# Side-chain recognition between a minibinder and a PTS IIA subunit

The target was PTS lactose/cellobiose transporter subunit IIA from Bacillaceae.

Target sequence: MKKAQKDLKTDELNELSMNIILHAGNARKHVTDALTEVEKENFTEAENLLQLANQEIVTAHSMQTSTLQKEAEGEQIRYSTLFSHAQDTLMTTKSELLLTTHLVSILKKVLRKREDKE

Starting minibinder sequence: DFFEEFEKNYKNLPKKKPELLKMIKEASGDDNPELKFFLKVLKTLLNLFFPDGEGGGDDEEEMEVFLEALKFMYKKLPDVPAFKKILKVMAQ

Predicted structure:
């Protein structure tokens, strides 16, 4: 029956969605830790942590892409609330990483100019 | 609008740091991940730019960093009460 096959694909989708959320959560932890290092002006360590966050985002994005490519053409609208949440979480976390990376770049310039004025 | 008031009153921001840090600590109990991220960014900038709690508030480049962060979060958190309260204090 098509229902039994669809149930197996739903379970696979939900498991993959949980993994996407896990990797996005790991990335947020690294971003939060990077901001702690920024507060201490440890920009090298902050940048190392942002690279770790990026690795998590790349992994999560690969999972999302693989899922979308496997999508059967007929019933793709039936994505679970969990998969939709995973996609939103990944997009939000990626945006936070990009903002933080941009802020680090700006802060290094602002603080260098501050020292030059003193 | 909020951004205009923030720019106008940026010179007052160092004086607001103790109140804002208290509000950030109280709001950190909220289980909203986007709010937690923004609170961390704000705390980081307040401590980085105003380490002594007074002085400053006259640096346009520092103001622009705050604006960058605020514009990002304003799009993401338009209707979170703790966020609105913090914005109100920042713009006074």
């Amino acid at each position: 029956m098509k229902k039994a096959q669809k149930d197996l694909k739903t379970d696979e989708l939900n498991e993959l969605s949980m993994n996407i959320i896990l990797h996005a959560g790991n990335a947020r932890k690294h971003v939060t830790d990077a901001l702690t290092e920024v507060e201490k002006e440890n920009f090298t360590e902050a940048e190392n942590l942002l690279q770790l966050a990026n690795q998590e985002i790349v992994t999560a994005h690969s999972m999302q892409t693989s899922t979308l490519q496997k999508e059967a053409e007929g019933e793709q609208i039936r994505y679970s609330t969990l998969f939709s949440h995973a996609q939103d979480t990944l997009m939000t976390t990626k945006s936070e990483l990009l903002l933080t990376t941009h802020l680090v770049s700006i802060l290094k310039k602002v603080l260098r100019k501050r020292e030059d004025k003193e | 609008d909020f951004f205009e008031e923030f720019e106008k009153n940026y010179k007052n921001l160092p004086k607001k740091k103790p109140e804002l840090l208290k509000m950030i600590k109280e709001a950190s109990g909220d289980d909203n991940p986007e709010l937690k991220f923004f609170l961390k960014v704000l705390k980081t900038l307040l401590n980085l730019f105003f380490p002594d709690g007074e002085g400053g508030g006259d640096d346009e480049e520092e103001m622009e960093v705050f604006l960058e962060a605020l514009k990002f979060m304003y799009k993401k958190l338009p209707d979170v009460p703790a966020f609105k309260k913090i914005l109100k204090v920042m713009a006074q």

All structures and binding outcomes described here were computed, and none was measured.

## Helices 2 and 3 against the target's leucines

Round 1 introduced V41R/L45V into binder helix 2, where V41 rested against target L35 and L45 against target L107. Predicted binding was greatly reduced relative to the starting design, which remained the parent, the best design so far. The variant could not be placed reliably. A charged arginine among leucines was a likely cause, although the shorter valine may also have left a gap.

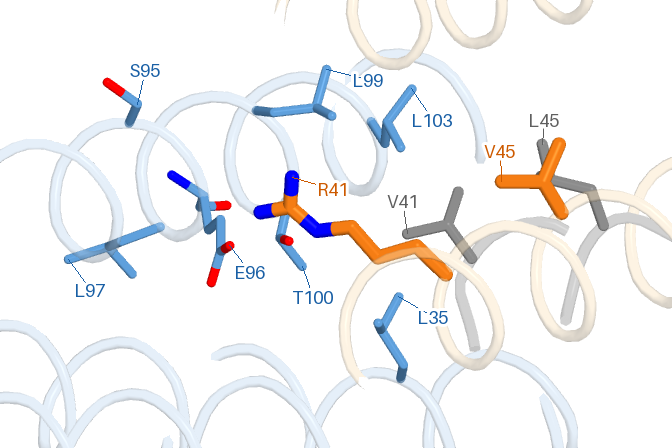
V41R/L45V laid onto the parent's pose near target L35, L99 and L103, with old side chains in gray, new ones in orange and target residues in blue. The close-ups each come from a single predicted structure, whose polar contacts are dashed; the text counts only contacts that most of the models share.

In round 2, N47D/V65F replaced an asparagine hydrogen-bonded to target E39 and a valine touching target L107. The variant was a far poorer predicted binder, with no dependable pose. Aspartate could have repelled the glutamate, and phenylalanine may have been too bulky for the valine's space.

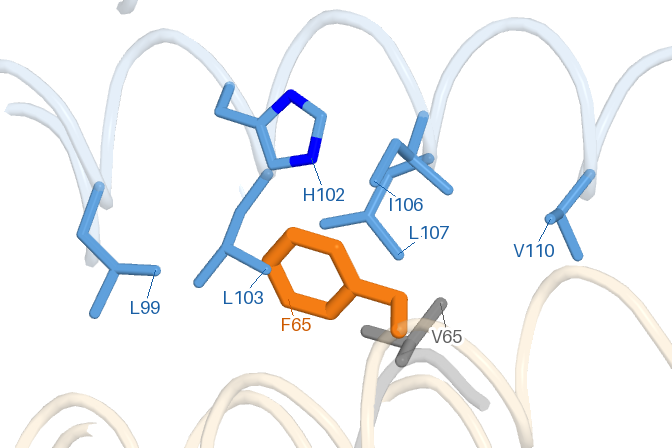
V65F laid onto the parent's pose near target L103, I106, L107 and V110.

Round 3 tested F49W/E62Y. Binder F49 had contacted target L107, while E62 formed a salt bridge with target R114. The pair underperformed badly in silico, and its placement was uncertain. Crowding by the larger indole and loss of the charge pair were both plausible reasons.

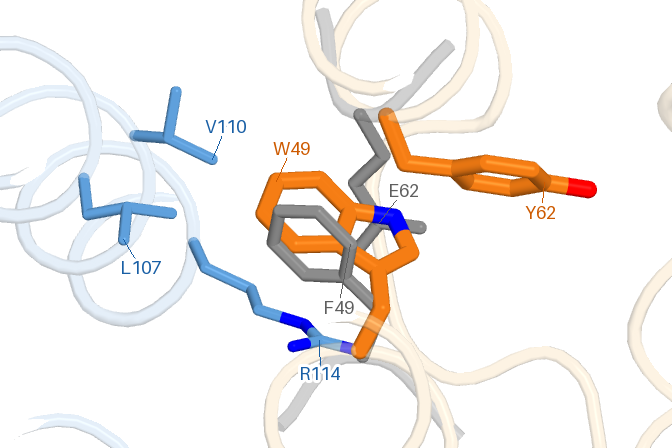
F49W/E62Y superimposed on the parent's pose beside target L107, V110 and R114.

The A27F/F72Y substitutions of round 4 changed a helix 1 alanine without lasting target contact and a helix 3 ring lying against target S95 and L99. Predicted binding was sharply reduced, and no clear pose emerged. The bulk at position 27 may have disturbed the binder's fold, or the new hydroxyl may have been costly to bury.

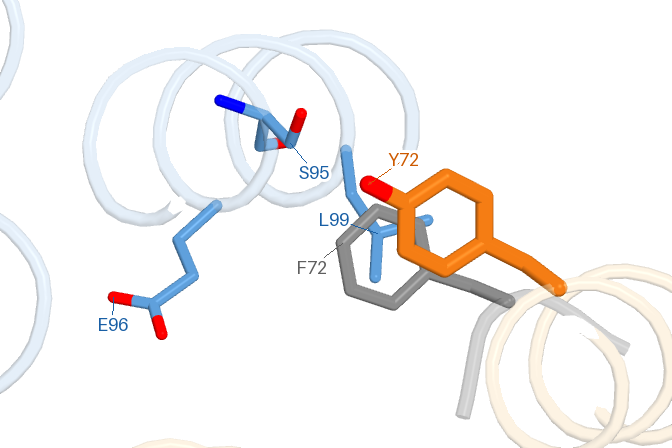
F72Y with target S95, E96 and L99.

## The two ends of helix 2

Round 5 made T44I/L48Y. Binder T44 had lain against target V38 and E39, and L48 against target E41, L107 and L111. The variant outperformed the parent in silico and replaced it. I44 kept the threonine's partners and added target L35, while Y48 touched target L107 and hydrogen-bonded through its backbone to target R114.

Elsewhere, binder F38 reached target L99, K40 gained a salt bridge to target E39, N47 lost contact with that glutamate, and L45 shifted from target L107 to L103. Fuller coverage of this nonpolar surface probably helped, though neither substitution was tested alone.

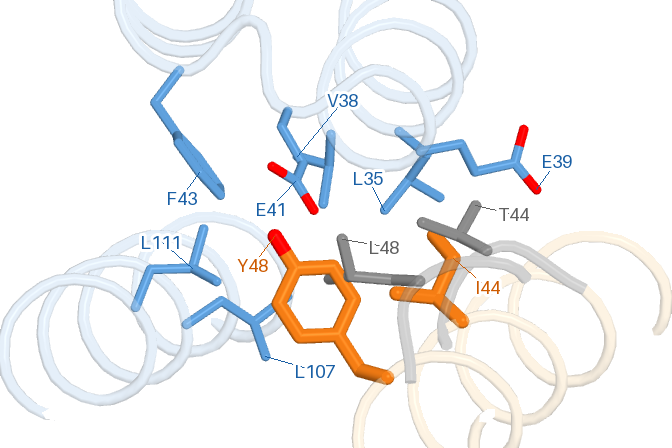
T44I/L48Y among target L35, V38, E39, L107 and L111.

In round 6, Y48L/E54D restored leucine in place of the tyrosine beside target L107 and R114, and shortened a loop residue with no regular target partner. This was a much poorer predicted binder. L48 nevertheless kept the backbone hydrogen bond and touched target L107 and L111, and D54 remained unengaged, so the contacts did not explain the loss.

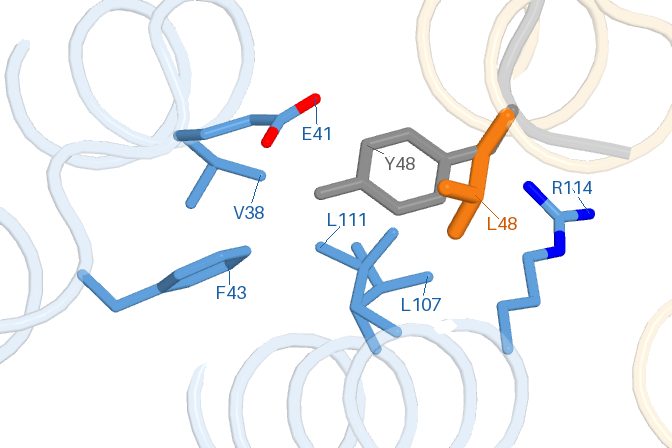
Y48L with target V38, F43, L107, L111 and R114.

Round 7 brought E34D/V65T. In the parent, E34 near the start of helix 2 touched target T92, and V65 in helix 3 now touched target V110. Predicted binding was improved, and both substitutions were carried forward. D34 formed a salt bridge with target R28, despite lying near the like charge of target E96, while T65 only grazed target I106 and V110. Binder Y48 also gained contact with target V38, and E61 with target K113. The new charge pair offered a plausible explanation, but its share could not be isolated.

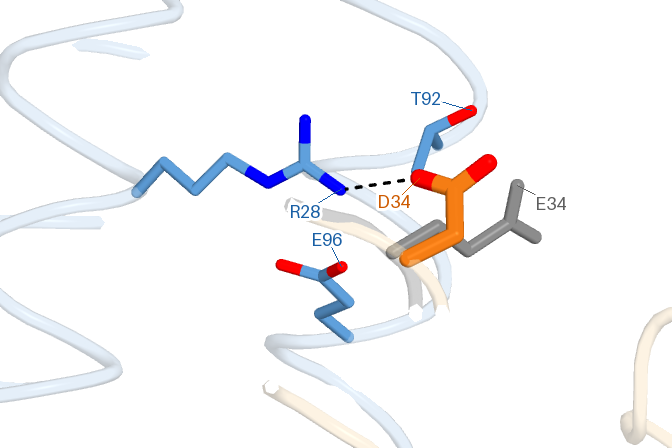
E34D beside target R28, T92 and E96.

Round 8, D34L/E62R, replaced the acids paired with target R28 and R114. The variant underperformed the new parent by a wide margin in silico and had no trustworthy pose. Leucine could not form a salt bridge, and arginine would have faced another arginine, suggesting that charge matching mattered at one or both sites.

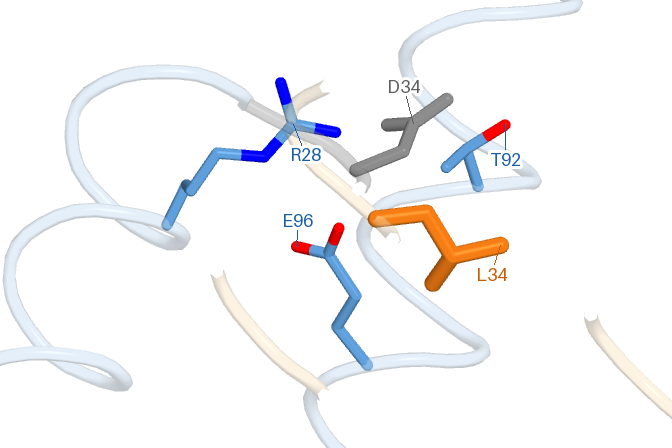
D34L beside target R28, T92 and E96.

## The polar rim and its neighbours

In round 9, K43G/E61K changed the binder lysine paired with target E39 and the glutamate paired with target K113. Predicted binding was reduced. Neither new residue held a steady contact, so the missing salt bridges may have accounted for the decline. Glycine could also have loosened helix 2.

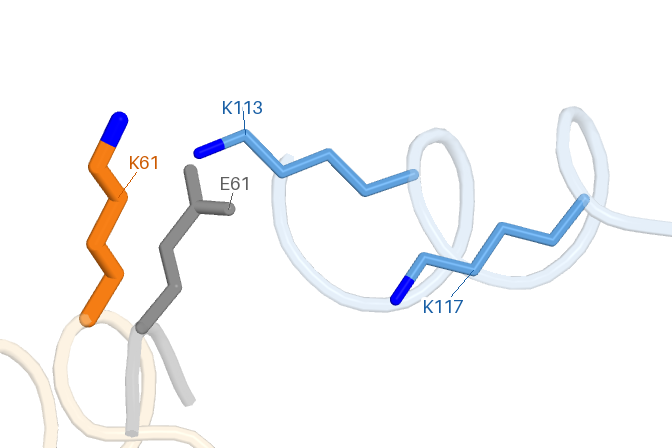
E61K near target K113 and K117.

Round 10 combined K40S/L45R. Binder K40 had stretched across target L35 and T36, hydrogen-bonding to T36 and pairing with E39, while L45 met target L103. The result was a far poorer predicted binder whose position could not be established. Serine was probably too short to do the lysine's work, and arginine would have brought charge onto a nonpolar patch.

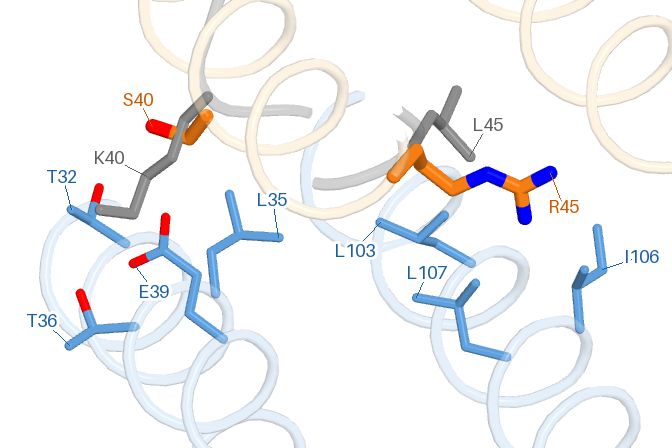
K40S/L45R laid onto the parent's pose near target L35, T36, E39 and L103.

Round 11 tested Y48L/F72Y. In this parent, Y48 nestled among target V38, F43, L107 and L111, with hydrogen bonds to the V38 backbone and from its own backbone to R114. Binder F72 contacted target L99 and H102. The variant underperformed in silico. Y72 kept the same partners and binder E62 gained contact with target V110, but L48 no longer reached target V38 or F43. This suggested that tyrosine's length and hydroxyl were useful at position 48 in this pose, without excluding a cost at position 72.

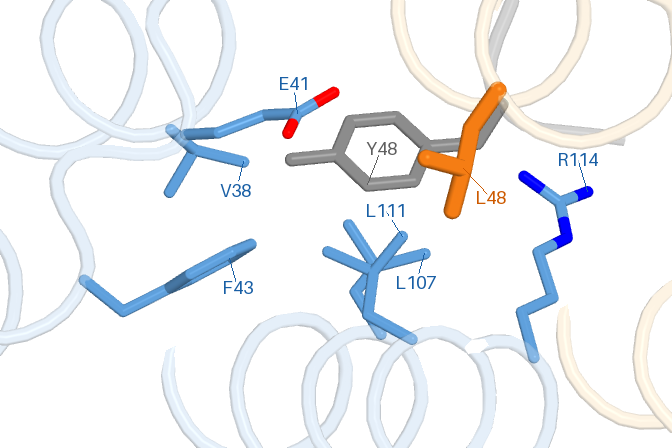
Y48L amid target V38, F43, L107, L111 and R114.

Round 12 made P33E/E68Q, where the proline had lightly brushed target R28 and E96, and the glutamate target H102. Predicted binding was greatly reduced. E33 and Q68 made only glancing contact with target R28 and H102, respectively. Farther away, salt bridges from binder K40 to target E39 and binder D59 to target K117 disappeared, as did the packing of E61 against target K113. Replacing the proline at the start of helix 2 may have shifted the wider interface, but the local contacts explained little.

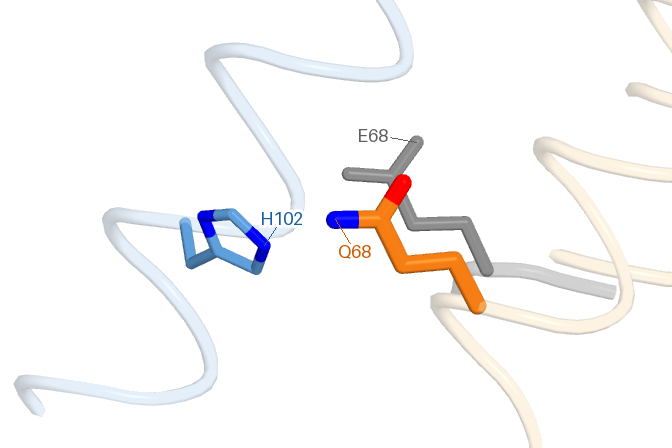
E68Q next to target H102.

## The aromatic contacts and their surroundings

In round 13, F38Y/Y48D altered the phenylalanine against target L99 and the tyrosine seated among target V38, F43, L107 and L111. Predicted binding was essentially unchanged, and the parent was retained. The modelled pose, however, was different. Y38 hydrogen-bonded to target E15 and touched M18, while D48 paired with target R28 and hydrogen-bonded to H85. The similar outcome therefore gave no evidence that aspartate suited the tyrosine's original site.

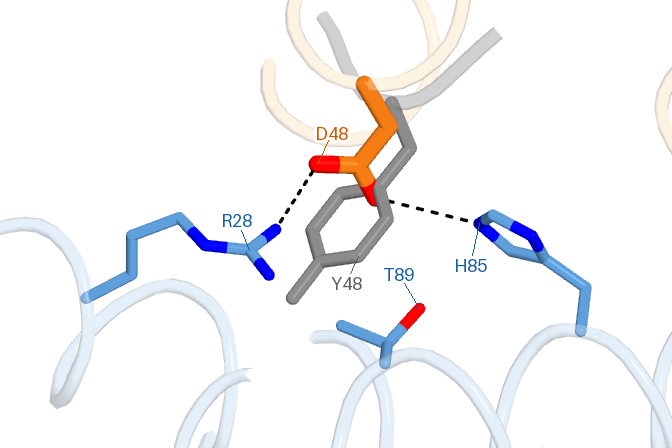
Y48D near target R28, H85 and T89, with the parent laid onto the new pose.

Round 14 introduced F49Y/F72H. Binder F49 had covered target L107 and V110, and F72 target L99 and H102. The variant was a poorer predicted binder. Y49 retained only V110, and H72 scarcely reached L99. Binder Y48 traded target L111 for V110 and T65 settled against target I106, while E61 lost its packing with target K113 and E62 its salt bridge to target R114. More polar rings apparently fitted one or both sites less well.

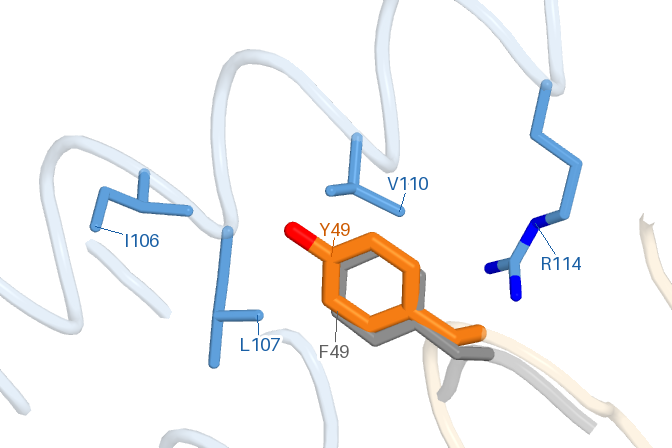
F49Y with target I106, L107, V110 and R114.

The Y48R/F49V substitutions of round 15 replaced the adjacent rings that shared target L107. The design underperformed severely in silico and yielded no reliable arrangement. A flexible, charged arginine and a small valine probably could not cover the nonpolar surface that the rings had occupied.

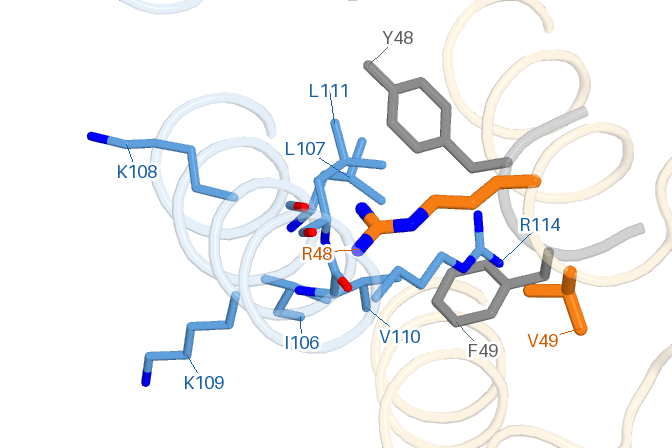
Y48R/F49V laid onto the parent's pose near target L107, V110, L111 and R114.

Round 16 tested F37R/V41E. Binder F37 had sat among target V31, L35, E96 and L99, and V41, a helical turn away, touched the same leucines. Predicted binding was much reduced, and the pose was unresolved. Burying charges in this largely hydrophobic patch was the likely penalty, even with target E96 available to the arginine.

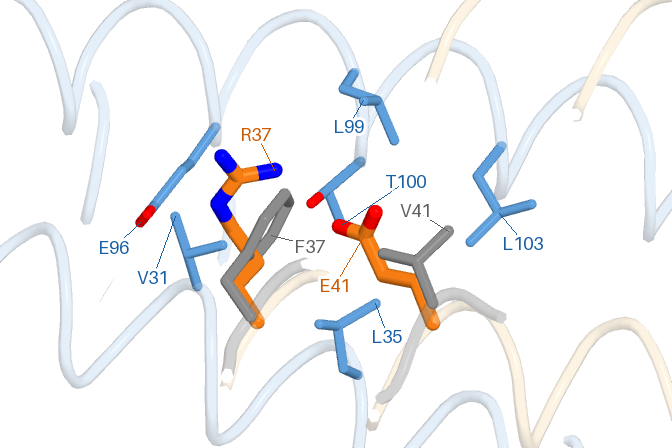
F37R/V41E superimposed on the parent's pose near target V31, L35, E96 and L99.

In round 17, F37K/E62L exchanged the same phenylalanine and the glutamate paired with target R114. The variant proved a far poorer predicted binder. It adopted another pose, in which K37 formed a salt bridge with target E15, hydrogen-bonded to N19 and touched L22, while L62 had no consistent partner. These contacts apparently did not compensate for leaving the original site.

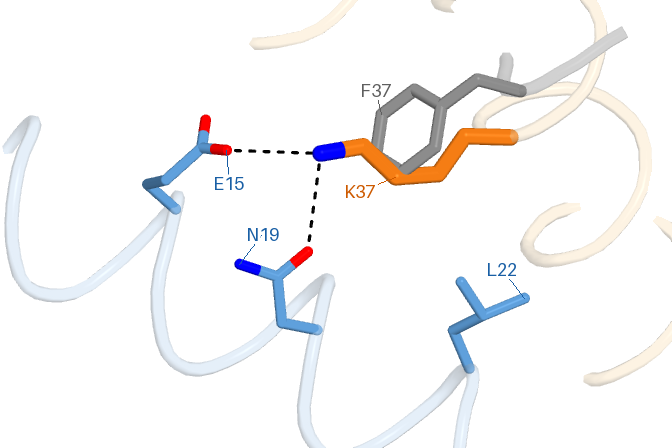
F37K near target E15, N19 and L22, with the parent laid onto the new pose.

Round 18 made K40Q/D59Y, changing the lysine that engaged target L35, T36 and E39 and the loop aspartate paired with target K117. Predicted binding was reduced. Q40 still touched L35 and hydrogen-bonded to T36 and E39, and binder T65 made fuller contact with target I106, but Y59 found no lasting partner. Neutral hydrogen bonds seemed insufficient to replace the salt bridges.

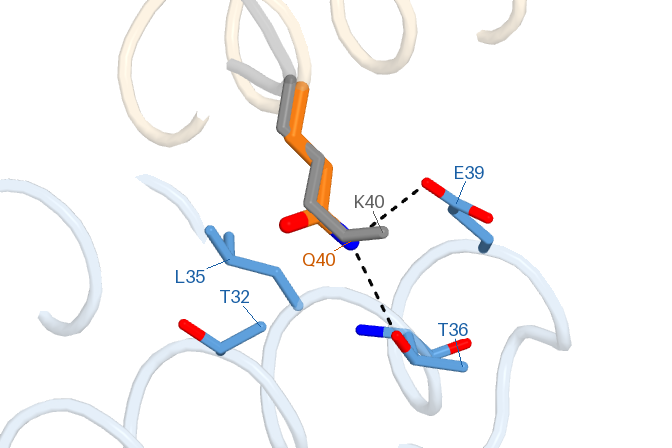
K40Q with target T32, L35, T36 and E39.

Round 19 combined F37L/T65I, replacing the ring among target V31, L35, E96 and L99 and the threonine that skimmed target I106 and V110. The variant underperformed heavily in silico. The binder moved, placing L37 against target M18 and L22, and I65 against target T81 and H85. Hydrophobicity alone may not have sufficed at position 37, although isoleucine could also have favored the move.

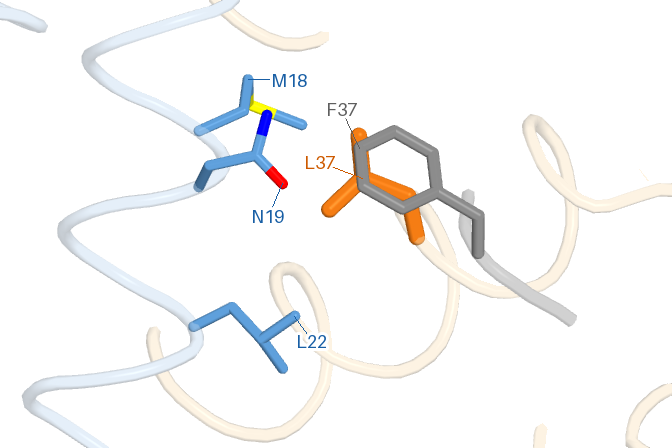
F37L near target M18, N19 and L22, with the parent laid onto the new pose.

## The interface as a whole

The best design was the parent established in round 7. It carried E34D/T44I/L48Y/V65T and was a far better predicted binder than the starting design, with a confidently modelled interface.

Final sequence: DFFEEFEKNYKNLPKKKPELLKMIKEASGDDNPDLKFFLKVLKILLNYFFPDGEGGGDDEEEMETFLEALKFMYKKLPDVPAFKKILKVMAQ

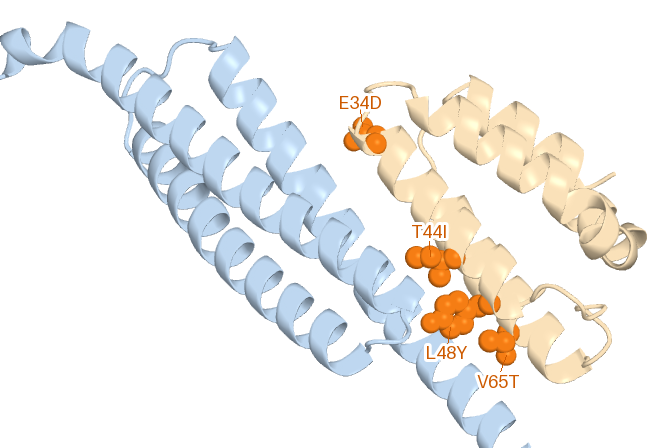
The final complex, with the target in pale blue, the binder in pale orange and the side chains of E34D/T44I/L48Y/V65T as orange spheres.

The predictions favored a nonpolar face on binder helix 2, covering the target from V31, L35 and L99 across to L107 and L111. That face had phenylalanines at positions 37, 38 and 49, aliphatic side chains at 41, 44 and 45, and a tyrosine at 48 that reached the backbone of target V38. From helix 3, F72 added cover over target L99 and H102, while a small threonine was accommodated at 65.

Around this core, the predictions favored complementary charges. Binder acids at 34, 59, 61 and 62 faced target R28, K117, K113 and R114, respectively, and lysines at 40 and 43 faced target E39. The changes to avoid were charges in the nonpolar face, smaller or more polar replacements for the rings at 37, 49 and 72, and removal or reversal of the rim's charges. Because substitutions always came in pairs, this overall pattern was better supported than the preference at any single position.